Client: The target is a glutaredoxin domain-containing protein from Enterococcus.

Target sequence: MITLYCKTNCIQCKKTKLFLDAHRIPYIEKNIEEKEEFREEVKLYGFQSVPVLIPNASTGLNPWFGFHADELRKLKQK

Starting antibody Fv, heavy and light chains: VH: QITLKESGPTLVKPTQTLTLTCTFSGFSLSTPVLEVSWIRQPPGKALEWLASIWSDDIKFYNPSLKSRLTVTKDTSKNQVVLTMTNMDPVDTATYYCARSDYSGFDYWGQGTLVTVSS VL: DIQMTQSPSSLSTSVGDRVTITCRASQDISNNLAWYQQKPGKAPKLLIYDATSLESGVASRFSGSGSGTDFTFTISSLQPEDVATYFCQQTGIYPVTFGQGTKLEIK

Predicted complex (target, then binder):
């Protein structure tokens, strides 16, 4: 299951969600403004801001920060 | 070929409401990652973002101007409309509509100069 | 809000010279930065997106570098048609904010 960390007024978060929704890629959204534990999770992955995407373990991909269309395309099933 | 064009009055009086229409072709706001934005530039000054609207009708406004701005769309006409109330001479600027495709505004209209004077 | 500060505010140099313009964000914006060229009376033209990626149809003498808060735009060999004002923009968070611009002239 993909996890996406986000916050309000985040342009790149909006673009990431729209990409995932348009390609029917399921994800769990964690808004770092709703719970401090979500903000700490982002820091534990080594990032300072959102969006942060945690790919499915089966993909072998590393987590990333920002909207990256090329990385997102790798999440689509063949 | 993607194009955008601004239309509306070029001269308004102080306190009047400005209504500008962006008409575009070559794309549709039904495409999820696209946004259309209004951006203005006073003569000789920096660009100032005004508002954005997305395919899902979610809107964002410049907080310094938010009480004066409304942005709407008509997807069937490929139009986005900006309304700005209580115009003042300091609002004299070239007004642009622009499209964003992922990272930045890749297509712009030619702009329309709006002069606010008595 | 994220403030974008450009340096220098103006620059006069010779055809063939290397041009460097910097942009600093008040917060970490990752690679969420775009560069624009604007000629008098014209709309801005997108040159660089995602800090380093060249927009389609843009000449290879233009480049961008940096991430985080400090970004650089470079013209490797200035051409006469490059006389313009150049702006950076952060693309990461609302409100959208632009740098104040750098006016580039030829001596």
């Amino acid at each position: 299951m993909i996890t996406l960390y986000c916050k309000t007024n985040c342009i790149q978060c909006k673009k990431t969600k729209l990409f995932l929704d348009a390609h029917r890629i399921p994800y769990i959204e964690k808004n770092i403004e709703e719970k401090e534990e979500f903000r700490e999770e982002v820091k534990l992955y080594g990032f300072q801001s959102v969006p942060v995407l945690i790919p499915n373990a089966s993909t072998g991909l590393n987590p990333w920060f920002g909207f990256h269309a090329d990385e997102l395309r790798k999440l689509k099933q063949k | 070929q993607i194009t955008l064009k601004e239309s509306g009055p070029t001269l308004v009086k102080p306190t009047q409401t400005l209504t500008l229409t962006c008409t575009f072709s070559g794309f549709s706001l039904s495409t999820p990652v696209l946004e259309v934005s209004w951006i203005r530039q006073p003569p000789g000054k920096a660009l100032e973002w005004l508002a954005s609207i997305w395919s899902d009708d979610i809107k964002f406004y410049n907080p310094s101007l938010k009480s004066r701005l409304t942005v709407t769309k008509d997807t069937s006409k490929n139009q986005v409309v900006l309304t700005m109330t209580n115009m003042d001479p300091v609002d004299t600027a070239t007004y642009y509509c622009a499209r964003s495709d992922y990272s930045g505004f890749d297509y712009w209209g030619q702009g329309t100069l709006v002069t606010v004077s008595s | 809000d994220i403030q974008m500060t450009q340096s220098p505010s103006s620059l006069s140099t010779s055809v063939g010279d290397r041009v460097t313009i910097t942009c600093r964000a008040s917060q970490d914006i990752s690679n969420n930065l775009a560069w624009y060229q604007q000629k008098p009376g014209k709309a801005p033209k997108l040159l660089i997106y995602d800090a380093t990626s060249l927009e389609s149809g843009v000449a290879s003498r233009f480049s961008g570098s940096g991430s985080g808060t400090d970004f650089t735009f470079t013209i490797s060999s200035l051409q006469p048609e490059d006389v313009a004002t150049y702006f950076c923009q952060q693309t990461g968070i609302y409100p959208v904010t632009f740098g104040q611009g750098t006016k580039l002239e030829i001596k």

Consultant: Every structure and binding outcome discussed here comes from computational prediction, not measurement.

Client: The first trial is light Y94L in CDR-L3, numbering each chain sequentially. Is it likely to harm binding?

Consultant: Yes, it is predicted to be harmful. Neither the starting design nor this variant settles into a reliable position on the target, so contacts cannot explain why leucine fares worse than tyrosine. The starting design remains our baseline.

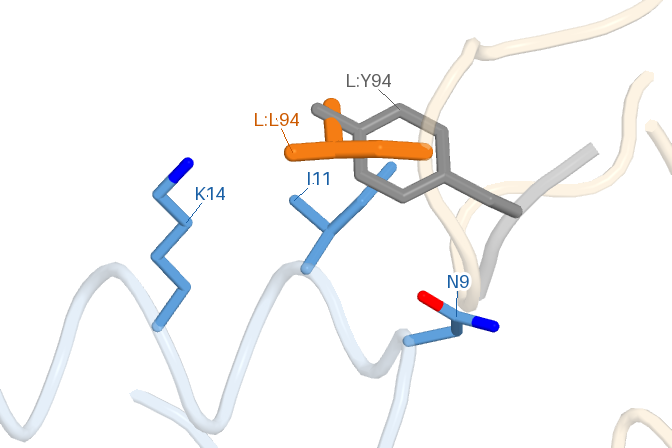
Light Y94L near target N9, I11 and K14, with the old side chain in gray, the new one in orange and target residues in blue. Throughout, dashed lines are the polar contacts of just the one model drawn; a bond that most other predictions lack is treated as absent in the text.

Client: Are light S30Y, G92D and Y94N together an upgrade over the baseline?

Consultant: No, they are a predicted downgrade. They put a ring in CDR-L1, add an acid to CDR-L3 and take a ring out of that loop. The binding geometry is still uncertain, and I cannot assign the loss to any one substitution. The set is dropped.

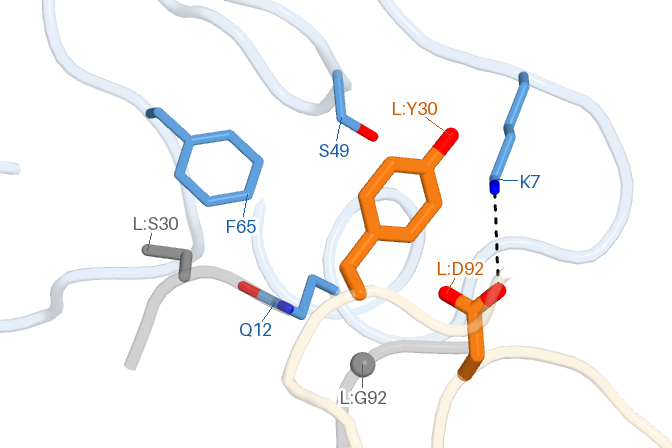
Light G92D and S30Y, with target K7, Q12, S49 and F65.

Client: How would binding shift with heavy W54F, heavy Y102Q and light I93G?

Consultant: It would be expected to weaken. Each substitution removes aromatic or aliphatic surface, which might leave less to bury against the target, but there is no dependable model of the complex to check that against. The baseline stays.

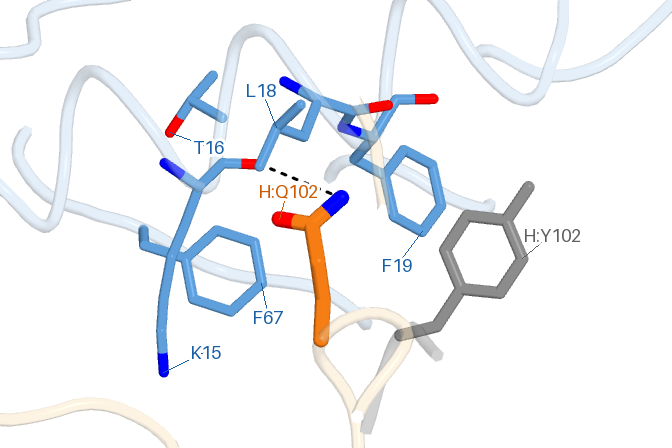
Heavy Y102Q, with the old binder laid onto the new pose, beside target K15, T16, L18, F19 and F67.

Client: Is light G92D alone predicted to improve on the baseline?

Consultant: Yes, it is a large predicted improvement and becomes the baseline. With glycine there, the antibody has no well-defined placement. Now light D92 forms a salt bridge with target K7, and its backbone hydrogen-bonds to the backbone of target I11. The charge pair plausibly anchors CDR-L3, and replacing a flexible glycine may also steady the loop. Since the second trial includes this same substitution, light S30Y, Y94N or both apparently cancel its benefit.

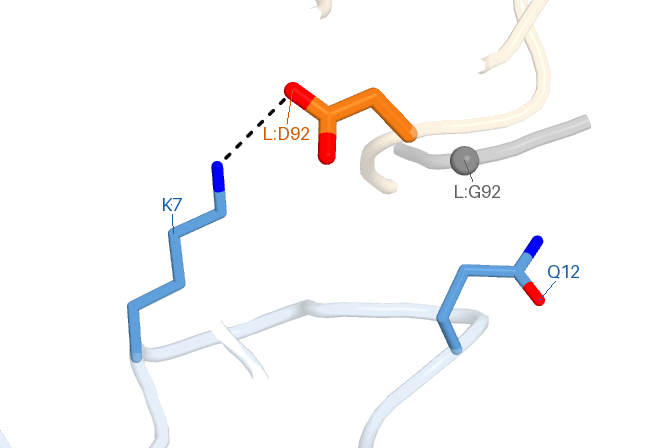
Light G92D, with target K7 and Q12.

Client: Does the variant with heavy V33W, light S30Q and light I93T represent an improvement?

Consultant: No, it is a predicted regression and is not kept. Heavy V33 in CDR-H1 rests against target K15, L18, F19 and F67. Tryptophan reaches target H23 but gives up L18, which heavy P32 picks up. Light Q30 still touches target S49 and F65 but lacks serine's hydrogen bond to S49, while light T93 meets target N9 as isoleucine does. The added bulk or the lost hydrogen bond could be responsible, but this trial cannot separate them.

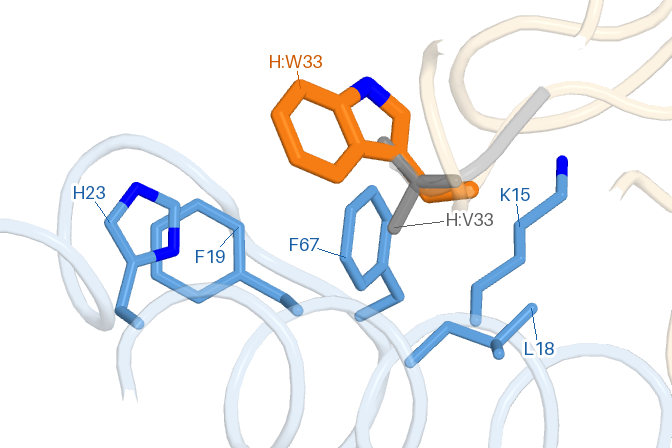
Heavy V33W, with target K15, L18, F19, H23 and F67.

Client: Is light N32Q likely to be harmful?

Consultant: No, it is predicted to be neutral. Light N32 only grazes target Q12, whereas the longer glutamine lies against it and forms a hydrogen bond. Meanwhile, the backbone hydrogen bond between light T91 and target Q12 disappears, so one interaction may simply replace another. The baseline keeps asparagine.

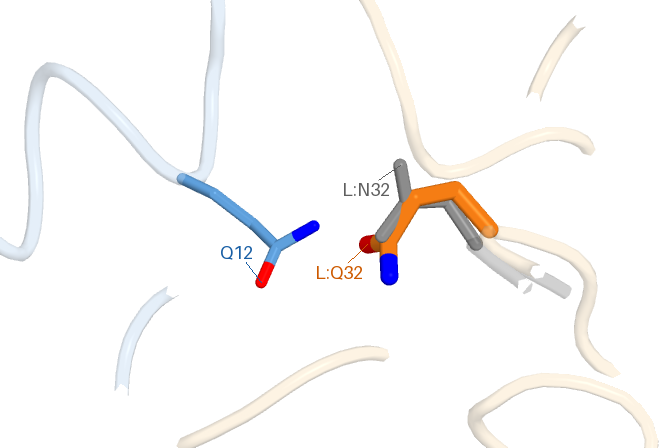
Light N32Q beside target Q12.

Client: Is heavy I58F an upgrade for binding?

Consultant: No, it is modelled as a sideways move. Isoleucine and phenylalanine at this CDR-H2 position both lean on target K14. The ring finds no new partner, which may be why it adds nothing, and the baseline is unchanged.

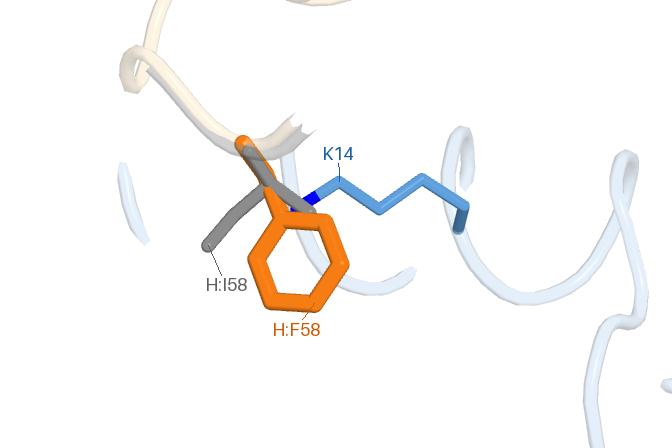
Heavy I58F beside target K14.

Client: How would binding shift if the antibody took on heavy S100Y?

Consultant: It is predicted to weaken, so serine stays. Heavy S100 in CDR-H3 hardly reaches target K15. Tyrosine presses against target I11 and K15, but light T91 loses its hydrogen bond to target Q12. That bond also goes in the neutral light N32Q trial, so its loss is an incomplete explanation. Perhaps the ring is too bulky for this spot.

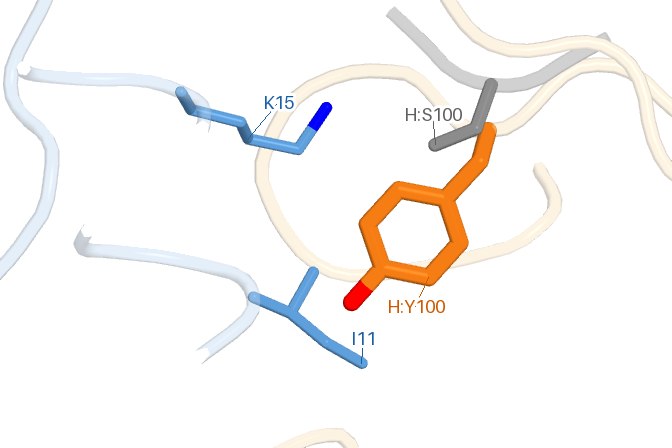
Heavy S100Y, with target I11 and K15.

Client: Can you tell me whether heavy D56Y is predicted to improve on the baseline?

Consultant: No, it is computed to be a large step backward. Heavy D56 in CDR-H2 forms a salt bridge with target K14 and touches target L18. Tyrosine keeps L18 and reaches target A22, but cannot pair with the charge. Heavy P32, heavy V33 and light S30 also lose contact with target A22, F19 and F65, respectively. New contacts from heavy F60, heavy D101 and light N32 do not compensate. The salt bridge appears valuable, and aspartate stays.

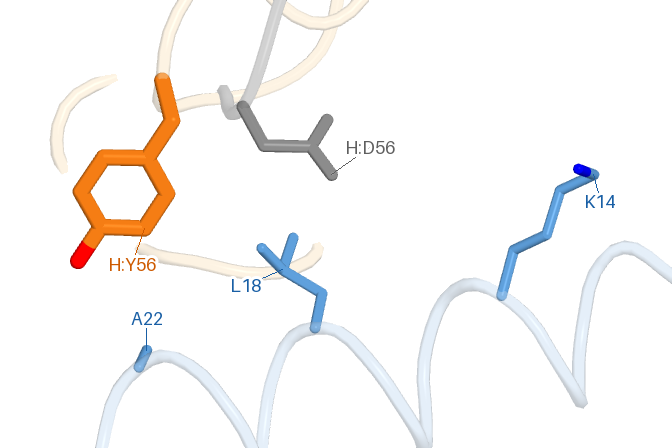
Heavy D56Y, with target K14, L18 and A22.

Client: Does combining heavy I58W, heavy F60A and light D92I improve binding?

Consultant: No, the prediction is a severe regression, and the baseline holds. Light I92 makes backbone hydrogen bonds with target I11 and Q12 and sits against Q12 and F65, but the salt bridge to target K7 is gone. Heavy W58 still meets target K14, heavy A60 loses phenylalanine's faint touch on target N9, and heavy D56 comes away from target L18. Given the effect of light G92D, I suspect the missing acid, though the substitutions are not isolated here.

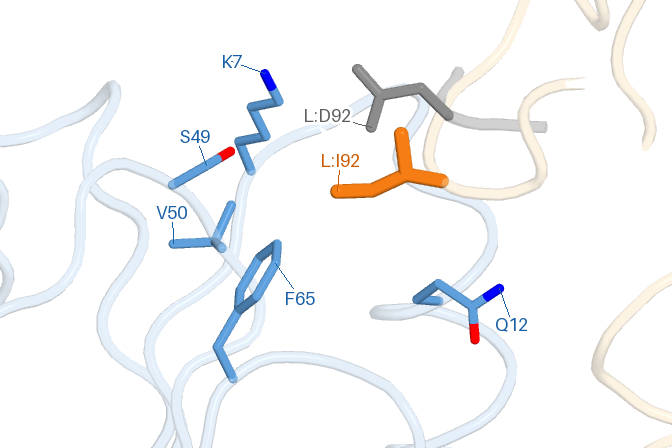
Light D92I, with target K7, Q12, S49, V50 and F65.

Client: Are heavy V33T, heavy W54F and light I93V together likely to hurt binding?

Consultant: No, their predicted effect is neutral. Heavy F54 covers target K14, K15 and L18 as tryptophan does, and light V93 stays against target N9. Heavy T33 retains target F19 and F67 but lets go of K15 and L18. Heavy P32 takes up target L18, and light T91 loses its bond to target Q12. These conservative substitutions seem tolerated as a group, but are not carried forward.

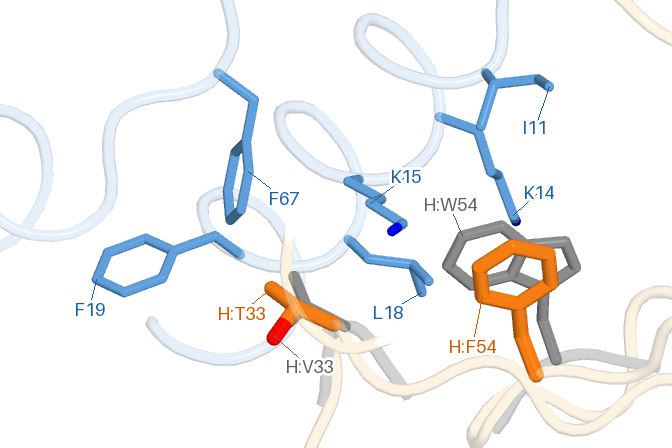
Heavy W54F and V33T, with target I11, K14, K15, L18, F19 and F67.

Client: Is heavy P32M with light D92I and I93T an upgrade?

Consultant: No, it is a steep predicted downgrade and is discarded. In the baseline, heavy P32 touches target A22, light D92 engages target K7 and I11, and light I93 touches target N9. The variant can no longer be placed reliably, so there are no new contacts to compare. Both trials containing light D92I fare very poorly, which again points to the aspartate without proving it.

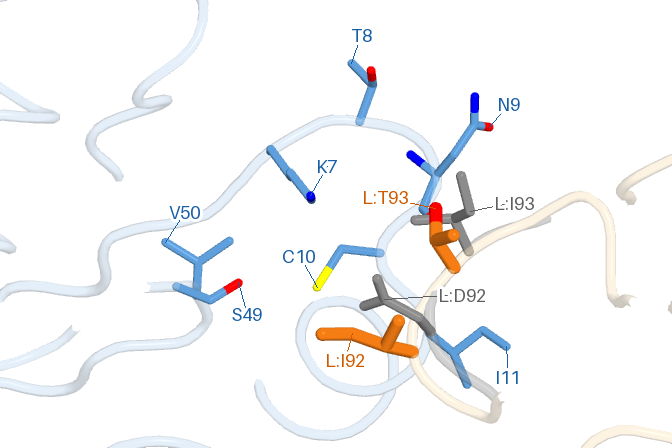
Light D92I and I93T, with target residues including K7, N9, I11 and S49.

Client: How would binding respond to light Y94F?

Consultant: It is expected to weaken sharply, so tyrosine stays. Light Y94 lies against target N9 and I11, with a backbone-to-backbone hydrogen bond to N9. Phenylalanine keeps that bond and the I11 contact, but packs against target K14 instead of N9. Elsewhere, heavy F60 gains contact with target K14, heavy D56 loses its salt bridge to that lysine, heavy Y102 loses its backbone hydrogen bond to target K15, and heavy V33 leaves target F19. I infer that the hydroxyl helps position the ring, with consequences across both chains.

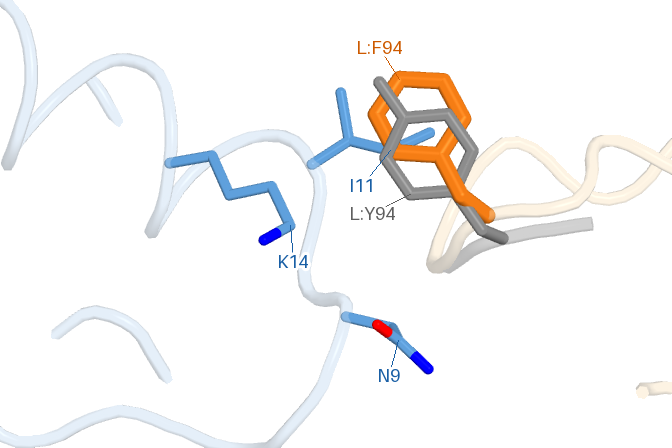
Light Y94F, with target N9, I11 and K14.

Client: Does heavy D101E represent an improvement?

Consultant: Yes, it is a predicted improvement and joins light G92D in the baseline. Heavy D101 in CDR-H3 only brushes target K15, while E101 makes a backbone hydrogen bond to it. Heavy W54 also gains contact with target I11, although light T91 loses its bond to target Q12. The charge is unchanged and no new salt bridge appears, so the benefit may come from a small adjustment of the loop.

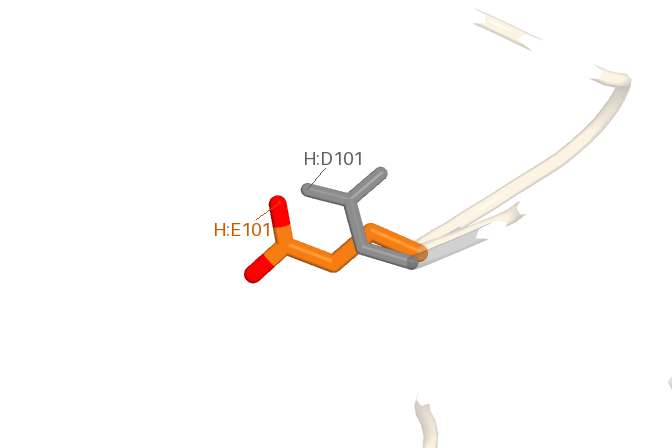
Heavy D101E, with no target residue close enough to be drawn.

Client: Are heavy P32M, I58Y and S100E together likely to be harmful?

Consultant: No, they are predicted to be beneficial, and all three enter the baseline. Heavy M32 keeps proline's contact with target A22 and extends to H23. Heavy Y58 rests on target K14, as isoleucine does. Heavy S100, which by now hydrogen-bonds to target K15, becomes a glutamate that lies along that lysine and forms a salt bridge.

Around them, heavy V33 trades target F67 for L18, heavy Y102 gains target A69, and light T91 regains its bond to target Q12. The heavy W54 and E101 contacts gained in the previous trial are lost. The new charge pair is an appealing explanation, especially as tyrosine at heavy 100 fares worse, but no single substitution can take the credit.

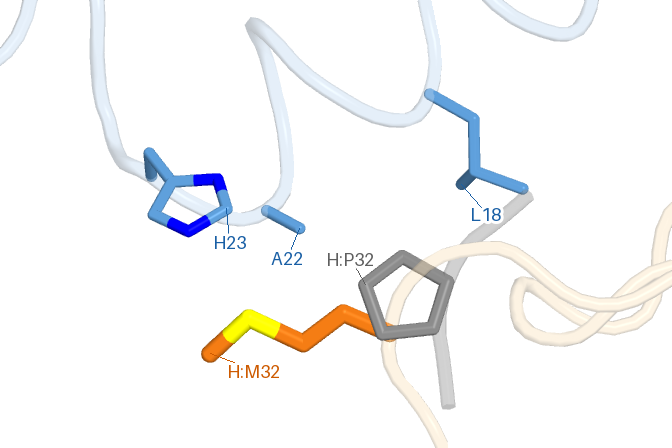
Heavy P32M, with target L18, A22 and H23.

Client: Is light Y94L an upgrade over this baseline?

Consultant: No, it is a large predicted downgrade and is not adopted. Leucine preserves the backbone hydrogen bond with target N9 and the contact with target I11, but no longer packs against N9. Phenylalanine loses that same packing, which suggests it matters, although so small a visible change does not fully explain the size of the drop.

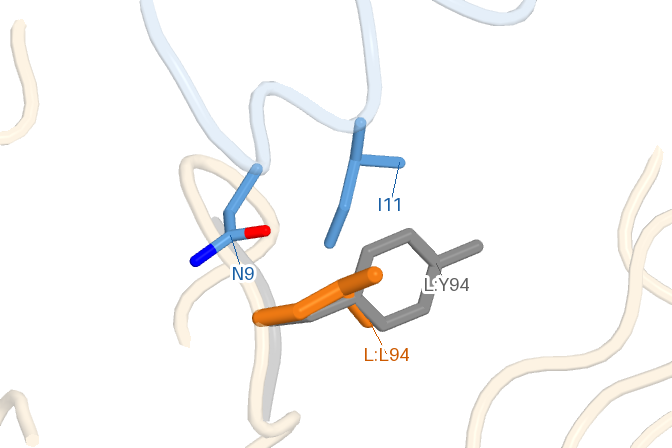
Light Y94L, with target N9 and I11.

Client: Which design is best overall?

Consultant: It is the one carrying light G92D and heavy P32M, I58Y, S100E and D101E. Its predicted binding is far better than that of the start, and its interface is modelled with confidence.

Final sequences: VH: QITLKESGPTLVKPTQTLTLTCTFSGFSLSTMVLEVSWIRQPPGKALEWLASIWSDDYKFYNPSLKSRLTVTKDTSKNQVVLTMTNMDPVDTATYYCAREEYSGFDYWGQGTLVTVSS VL: DIQMTQSPSSLSTSVGDRVTITCRASQDISNNLAWYQQKPGKAPKLLIYDATSLESGVASRFSGSGSGTDFTFTISSLQPEDVATYFCQQTDIYPVTFGQGTKLEIK

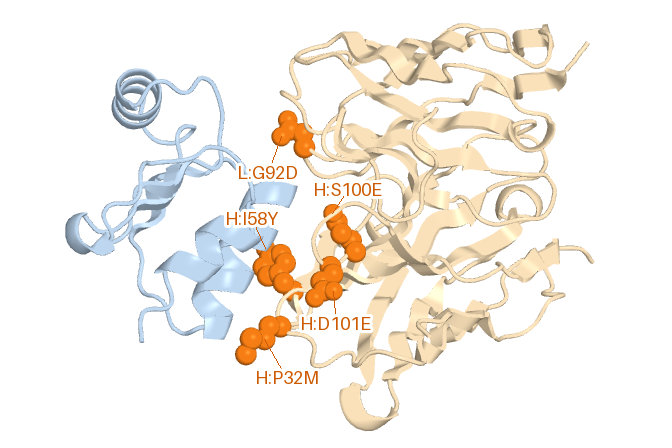
The whole final complex, with the target in pale blue, the binder in pale orange and side chains that differ from the start as orange spheres.

Client: What does this target want from a binder?

Consultant: The predictions favor acids facing its lysines: light D92 for target K7, heavy D56 for target K14 and heavy E100 for target K15. Single substitutions support the first two, while the third is supported only as part of a group. Glutamate is also preferred to aspartate at heavy 101. CDR-L3 pairs its backbone with target N9 and I11, and is best with tyrosine at light 94. Light S30 and T91 add hydrogen bonds to target S49 and Q12.

Nonpolar contacts fill out the interface, with heavy M32, V33 and W54 along the target helix from K14 to H23, and heavy Y102 against target F67 and A69. Heavy 58 appears to accept either isoleucine or an aromatic ring, and light 32 either asparagine or glutamine.

The predictions argue against replacing light D92 or heavy D56 with uncharged, bulkier residues, changing light Y94 even to phenylalanine, or putting a large ring at heavy 100 and possibly heavy 33. They favor matched charges and a close fit over added bulk.